Target, a cold shock domain-containing protein from Brucellaceae: MNMATGKVLLFHNGYGFIAAEPCNVFFHRSVIDGDTPKAGDTVRYDAVPSGMNSPKATSVRVIDPAVLAEAERVFGAS

Starting design, a minibinder of 69 residues: SKNNKKIIKMMKKLIKKIKKLKLSKKAKKSLKEIEKFVNLFEKSQIDEETLKAFKKDLKKLYKEVKKEQ

The two are predicted to dock like this:
Amino acid sequence: MNMATGKVLLFHNGYGFIAAEPCNVFFHRSVIDGDTPKAGDTVRYDAVPSGMNSPKATSVRVIDPAVLAEAERVFGAS
Amino acid sequence: SKNNKKIIKMMKKLIKKIKKLKLSKKAKKSLKEIEKFVNLFEKSQIDEETLKAFKKDLKKLYKEVKKEQ
């Protein structure tokens, strides 16, 4: 399981892309757990290689902005 | 692949056709998002089945907009 965090580039009509390096991660609404993602949201996701194709997410969950802000406050202040 | 490039080209042509029609505010927003997807699809290696499904949804938008003319 390859858990990662990334920002949603766009989500429209059940299709989406998550910003990632070296290539963006594609996902379909069928793998969304919880809130529907929108552009700018930060998501936690699992992705698998898709042969010669770009990786696809197998699960996507929106992370509450309040939770992200608190984590940055606690761990970003050194 | 050659098939993916062909599908993307067909989607771009269809977007041009839709732009020539009268568009509601909602249809204009949807088309802007579709253009962003086509650009990302072009820069990515997305499976043919997904591209075909997306093109089918774009054709549906075209038919709906033409009905409203």
């Amino acid at each position: 399981m390859n858990m990662a965090t990334g920002k949603v580039l766009l989500f429209h009509n059940g299709y989406g892309f998550i910003a990632a390096e070296p290539c963006n991660v594609f996902f379909h609404r069928s793998v969304i757990d919880g809130d529907t993602p929108k552009a700018g949201d930060t998501v936690r996701y699992d992705a698998v290689p898709s042969g010669m194709n770009s990786p696809k997410a197998t699960s996507v969950r929106v992370i509450d902005p309040a939770v992200l802000a608190e984590a940055e406050r606690v761990f970003g202040a050194s | 692949s050659k098939n993916n490039k062909k599908i993307i080209k067909m989607m771009k042509k269809l977007i041009k056709k839709i732009k020539k029609l009268k568009l509601s505010k909602k249809a204009k927003k949807s088309l802007k998002e579709i253009e962003k997807f086509v650009n990302l699809f072009e820069k990515s290696q997305i499976d043919e089945e997904t591209l075909k499904a997306f093109k089918k949804d774009l054709k549906k938008l075209y038919k709906e907009v033409k009905k409203e003319q």

The site lies across the target's strands, where Leu10, His12, Tyr15, Phe17 and Phe26 form a largely aromatic surface, bordered by Lys56 and by loops carrying Asn13 and Met52 to Ser54. The binder covers it with its second and third helices and the loop between them. Nothing here is measured; every structure and every effect on binding is predicted.

Each design is built on the parent sequence, meaning the best one so far, and is compared with it.

With tyrosine in place of both Phe37 and Phe41, the binder is predicted to hold the target far less firmly. In the parent's second helix, Phe37 lies against the target's Leu10 to His12 and Tyr15 to Phe17, while Phe41 meets the target's Phe17 and Phe26. The new design has no reliable placement on the target. Burying hydroxyl groups may be costly, though the two changes cannot be judged separately.

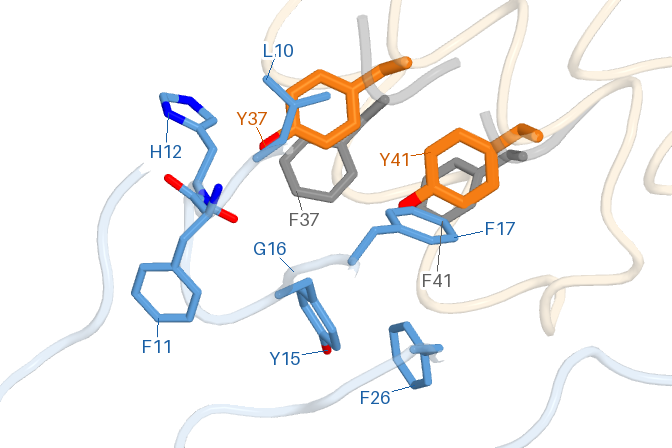
Tyrosine in place of binder Phe37 and Phe41, with old side chains gray, new ones orange, and target residues, including Tyr15, Phe17 and Phe26, blue. Only one of the repeated predictions is pictured each time, with dashes for its possible hydrogen bonds; the text follows the consensus of the predictions, so the two can differ.

The expected effect on affinity of alanine in place of Ser44 is detrimental. This serine in the binder's loop only grazes the target's Phe17 and Ser54, yet without it the modelled complex becomes uncertain. Such light contacts do not explain the loss.

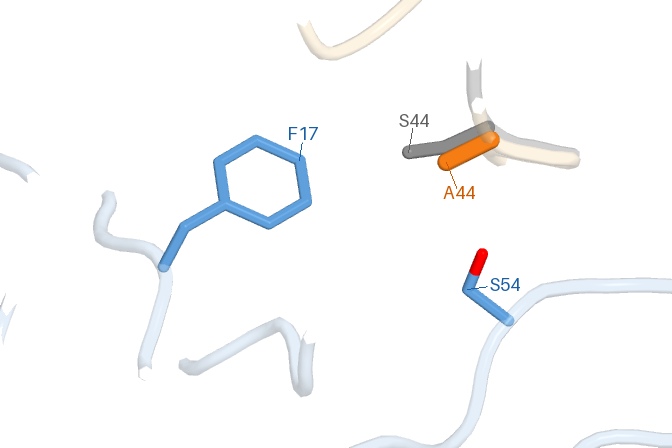
Alanine in place of binder Ser44, with target Phe17 and Ser54.

For glutamine in place of Glu33 together with leucine in place of Phe41, the predicted call is far worse. In the parent, Glu33 on the second helix rests against the target's His12, and Phe41 against its Phe17 and Phe26. No dependable bound structure emerges, and the missing charge, the missing ring or both could be responsible.

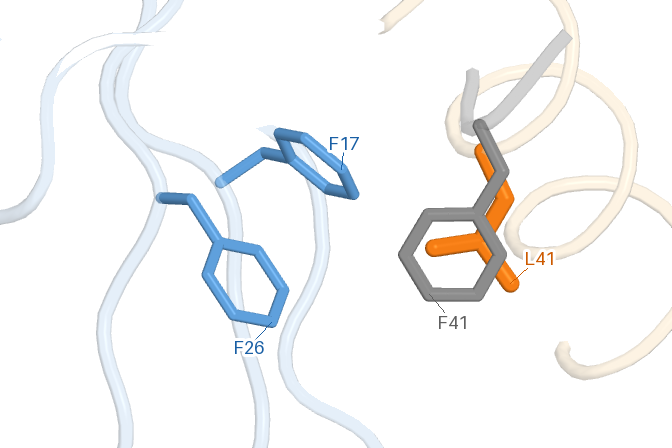
Leucine in place of binder Phe41, with target Phe17 and Phe26.

Phenylalanine in place of Leu40 is likely, relative to the parent sequence, detrimental to binding. The leucine reaches from the second helix to the target's Leu10 and Phe17. Where the phenylalanine would sit is unclear, but a larger, rigid ring may not fit a space that suits leucine.

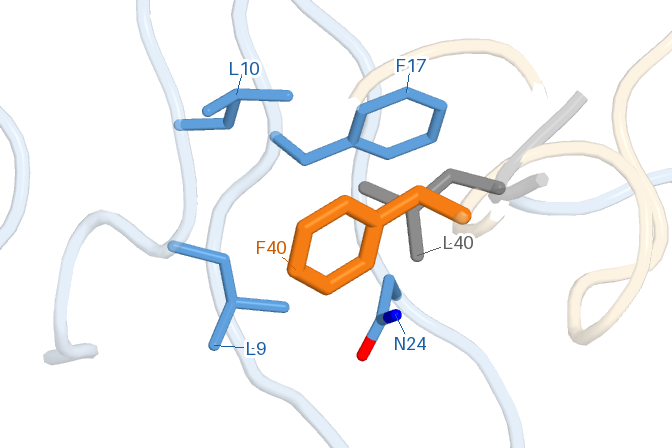
Phenylalanine in place of binder Leu40, with target Leu9, Leu10, Phe17 and Asn24.

From what the model says, tyrosine in place of Phe37 with tryptophan in place of Ala53 likely diminishes binding greatly. Ala53, on the binder's third helix, just brushes the target's Tyr15, and tryptophan adds much bulk there. The binder again finds no clear position. Both designs with Tyr37 fare badly, which casts suspicion on it, although neither tests it alone.

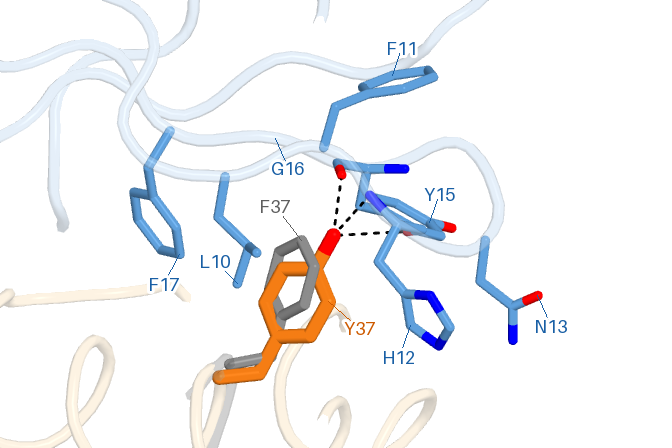
Tyrosine in place of binder Phe37, with target residues including Leu10, His12, Tyr15 and Phe17.

Should the binder carry methionine in place of Gln45, its affinity is expected to fall. This loop glutamine leans on the target's Asn53 and makes backbone hydrogen bonds with its Ser54. Methionine is similar in length but lacks the amide, and it leaves the bound arrangement in doubt, suggesting that this edge of the site prefers a polar side chain.

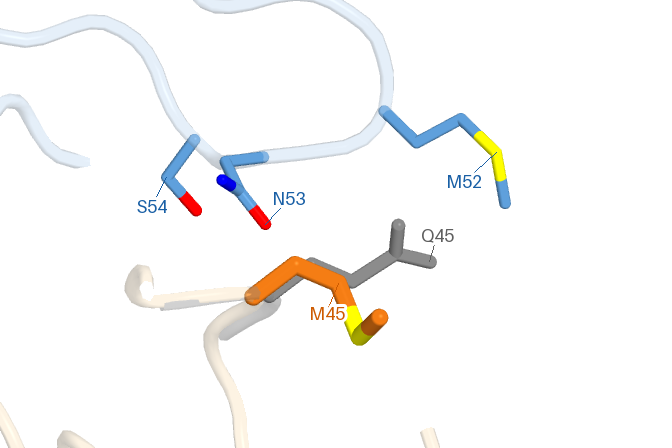
Methionine in place of binder Gln45, with target Met52, Asn53 and Ser54.

With isoleucine in place of Phe41, the modelled binder holds the target less firmly. No trustworthy complex shows what replaces the ring's contacts with the target's Phe17 and Phe26. Since this change stands alone, it suggests that being hydrophobic is not enough: a flat ring probably covers those aromatic partners better than a short, branched chain.

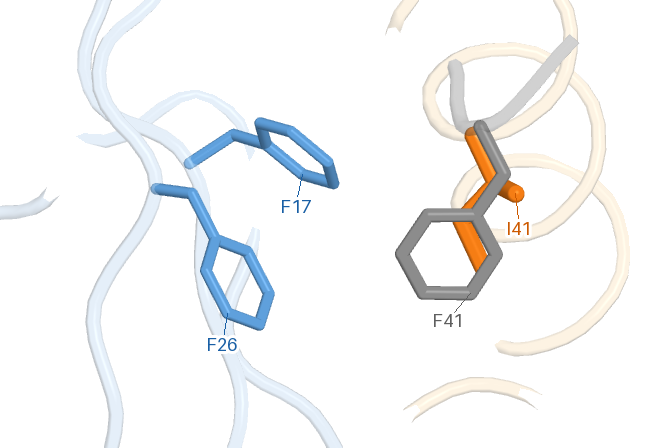
Isoleucine in place of binder Phe41, with target Phe17 and Phe26.

The computed effect on affinity of methionine in place of both Glu33 and Phe54 is detrimental. The binder gives up a carboxylate beside the target's His12 and a third-helix ring against its Tyr15, and its placement becomes unreliable. Either loss might matter. The starting design is still the parent sequence.

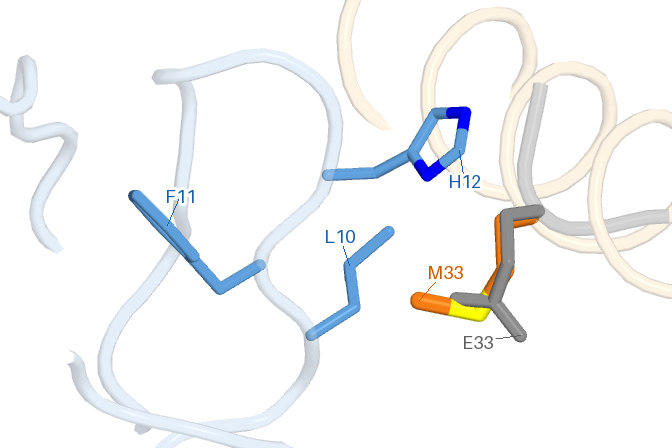
Methionine in place of binder Glu33, with target Leu10, Phe11 and His12.

For leucine in place of Phe37 together with asparagine in place of Gln45, the predicted call is far better. Leu37 keeps contact with the target's Leu10, His12, Tyr15 and Phe17 while releasing Phe11 and Gly16. Asn45 trades the hydrogen bonds with the target's Ser54 for bonds to its Asn53 and the backbone of its Met52. Nearby, binder Phe41 now reaches target Tyr15, and binder Ser44 settles against target Phe17.

The smaller leucine may let the helix seat more snugly, and the shorter amide may suit the target's loop, but neither change can claim the gain alone. Both are carried forward in the new parent sequence.

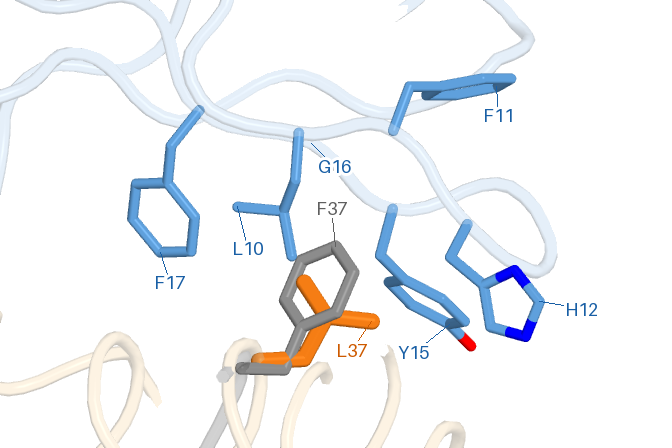
Leucine in place of binder Phe37, with target residues including Leu10, His12, Tyr15 and Phe17.

Phenylalanine in place of Ile34 is likely, relative to this parent, beneficial for binding. The isoleucine, on the second helix, hardly reaches the target's His12 and Asn13, whereas the ring packs against both, apparently filling spare room at the rim. Binder Asn45 also gains a backbone hydrogen bond with target Ser54, and binder Asp57 a hydrogen bond to target Asn13. Phe34 joins the parent sequence.

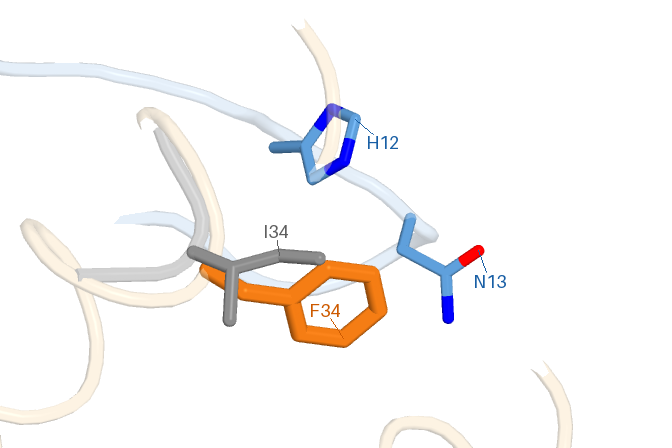
Phenylalanine in place of binder Ile34, with target His12 and Asn13.

From what the model says, methionine in place of Asp57 likely weakens binding by a large margin. The aspartate, on the third helix, hydrogen-bonds to the target's Asn13 and Tyr15. Methionine still touches both residues but makes neither bond, so the value of this position appears to lie in its polar pairing.

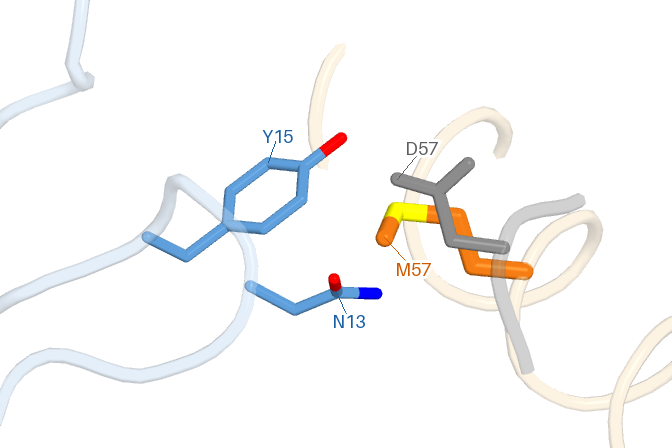
Methionine in place of binder Asp57, with target Asn13 and Tyr15.

Should the binder carry glutamine in place of Asn4 and lysine in place of Glu64, its affinity is predicted to drop. Neither original residue, on the first and third helices respectively, contacts the target steadily. Gln4 only skims the target's Asn53, and Lys64 stays clear. However, binder Asn45 loses its hydrogen bonds with target Met52 and Ser54, and the backbone of binder Ser44 pairs with that serine instead. This shift may account for the loss, though how either change causes it is unclear.

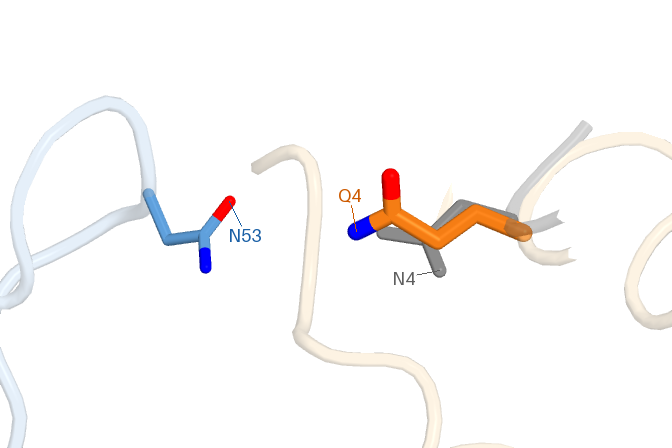
Glutamine in place of binder Asn4, with target Asn53.

With phenylalanine in place of Glu33, the binder is expected to hold the target much less firmly. The glutamate's packing against the target's His12 gives way to an uncertain complex. A ring is welcome near that histidine at binder position 34, but evidently not at 33. Every design that replaces Glu33 does worse, consistent with a role for its carboxylate, though only this one isolates the position.

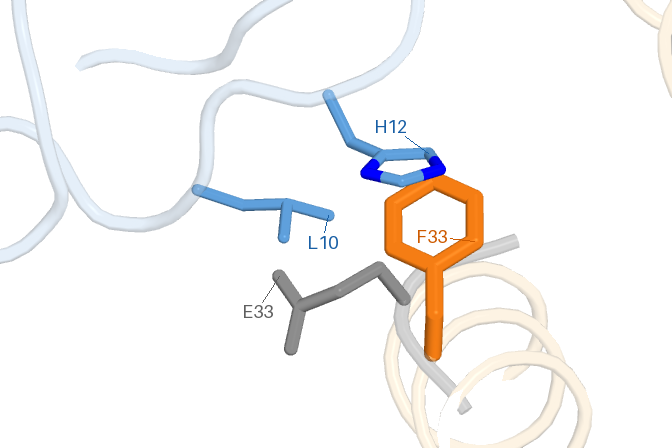
Phenylalanine in place of binder Glu33, with target Leu10 and His12.

For arginine in place of Lys36, no effect on affinity is expected. Both side chains extend from the second helix to lie against the target's Leu10, probably through the hydrocarbon stretch beneath their positive charge. The parent keeps its lysine.

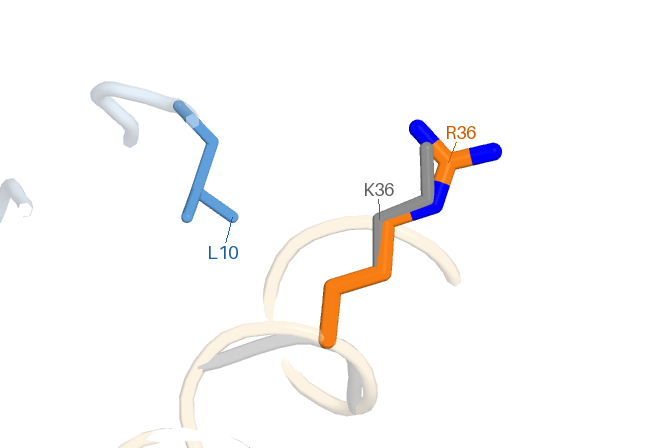
Arginine in place of binder Lys36, with target Leu10.

For tyrosine in place of Phe34 together with methionine in place of Phe41, the computed call is worse. Tyr34 retains the ring's packing and adds a hydrogen bond to target Asn13, but binder Asp57 loses its own bond to that residue. Met41 touches the target's Tyr15 and Phe17 but not its Phe26. Hydrogen bonds with target Ser54 pass from binder Asn45 to Ser44, and binder Thr50 gains one to target Lys56. The new bonds seem not to repay the losses, although the blame cannot be assigned to one change.

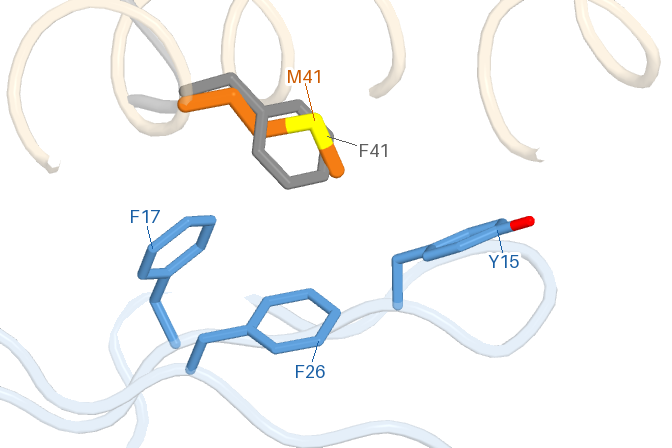
Methionine in place of binder Phe41, with target Tyr15, Phe17 and Phe26.

Isoleucine in place of Thr50 is likely, relative to the parent sequence, neutral for binding. Either branched residue on the third helix sits against the target's Tyr15 and Phe26, so the hydroxyl seems dispensable. A new hydrogen bond from binder Asp47 to target Asn53 brings no evident gain, and Thr50 stays.

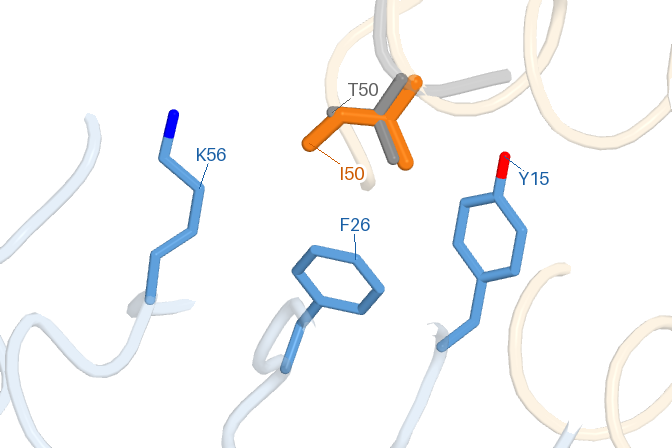
Isoleucine in place of binder Thr50, with target Tyr15, Phe26 and Lys56.

From what the model says, arginine in place of Lys63 likely has no effect on binding. This third-helix position keeps its charge and makes no lasting contact with the target in either form. The change is not kept.

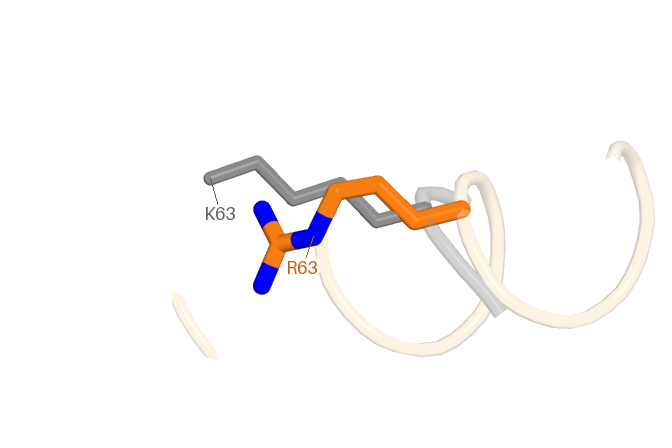
Arginine in place of binder Lys63, with no target residue near enough to be drawn.

Should the binder carry glutamate in place of Ile46, its predicted affinity holds steady. The loop isoleucine touches the target's Phe17 and Phe26, while glutamate touches only Phe26. Its methylene groups may supply enough packing while the charge points toward water. The parent retains Ile46.

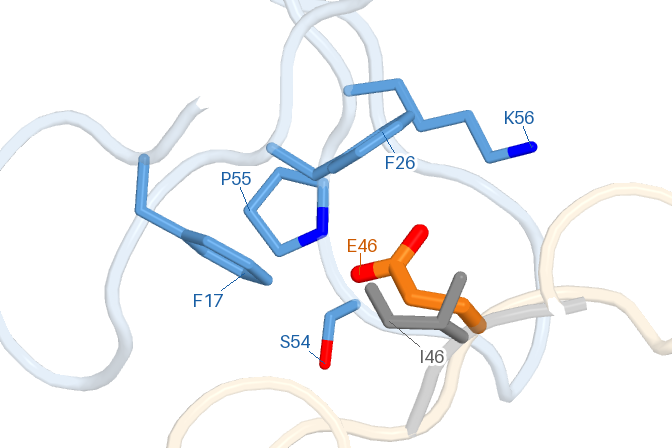
Glutamate in place of binder Ile46, with target residues including Phe17, Phe26 and Lys56.

With glutamate in place of Asn45, the modelled binder holds the target about as firmly. The hydrogen bond to the backbone of target Met52 disappears, but contact with target Asn53 and the backbone bonds with target Ser54 persist. The Met52 bond therefore looks optional when another polar residue maintains the rest. Asn45 stays.

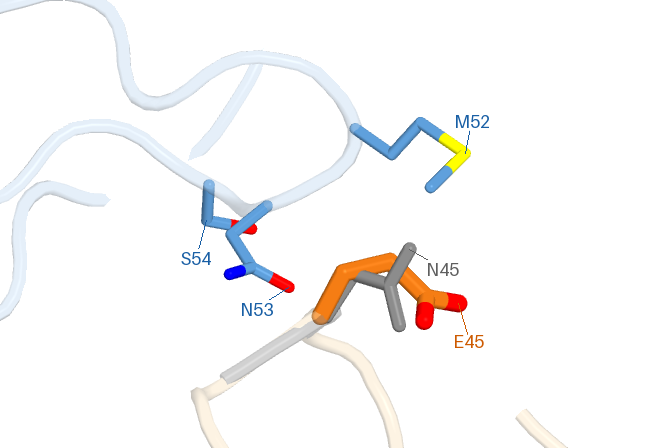
Glutamate in place of binder Asn45, with target Met52, Asn53 and Ser54.

The best design overall has phenylalanine in place of Ile34, leucine in place of Phe37 and asparagine in place of Gln45. It is predicted to bind far better than the starting design, and its interface is modelled with confidence.

Final design: SKNNKKIIKMMKKLIKKIKKLKLSKKAKKSLKEFEKLVNLFEKSNIDEETLKAFKKDLKKLYKEVKKEQ

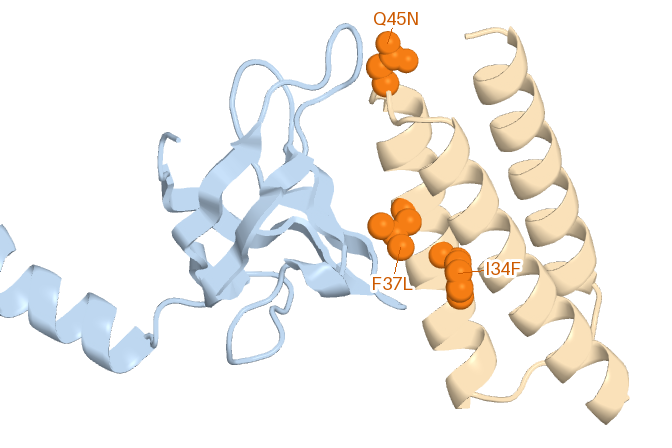
The final complex, with the target pale blue, the binder pale orange, and the changed binder side chains Phe34, Leu37 and Asn45 as orange spheres.

Against this target, the predictions favor a helix whose hydrophobic side chains are closely matched in size to the surface. That means leucines at binder positions 37 and 40 over the target's Leu10 and Phe17, phenylalanine at 41 across its Tyr15, Phe17 and Phe26, and phenylalanine at 34 against its His12 and Asn13. The support for Leu37 comes only in combination with Asn45.

Around this core, they favor glutamate at binder position 33 beside target His12, aspartate at 57 bonding to target Asn13 and Tyr15, serine at 44, and asparagine or glutamate at 45 with its backbone paired to target Ser54. The best design also keeps Phe54 against target Tyr15 and a salt bridge from Asp47 to target Lys56, though neither is tested alone. Binder positions 36, 46, 50 and 63 tolerate the changes tried. The predictions argue against rings at 33 or 40, methionine at 45 or 57, giving up phenylalanine at 41 and, less certainly, tyrosine at 37.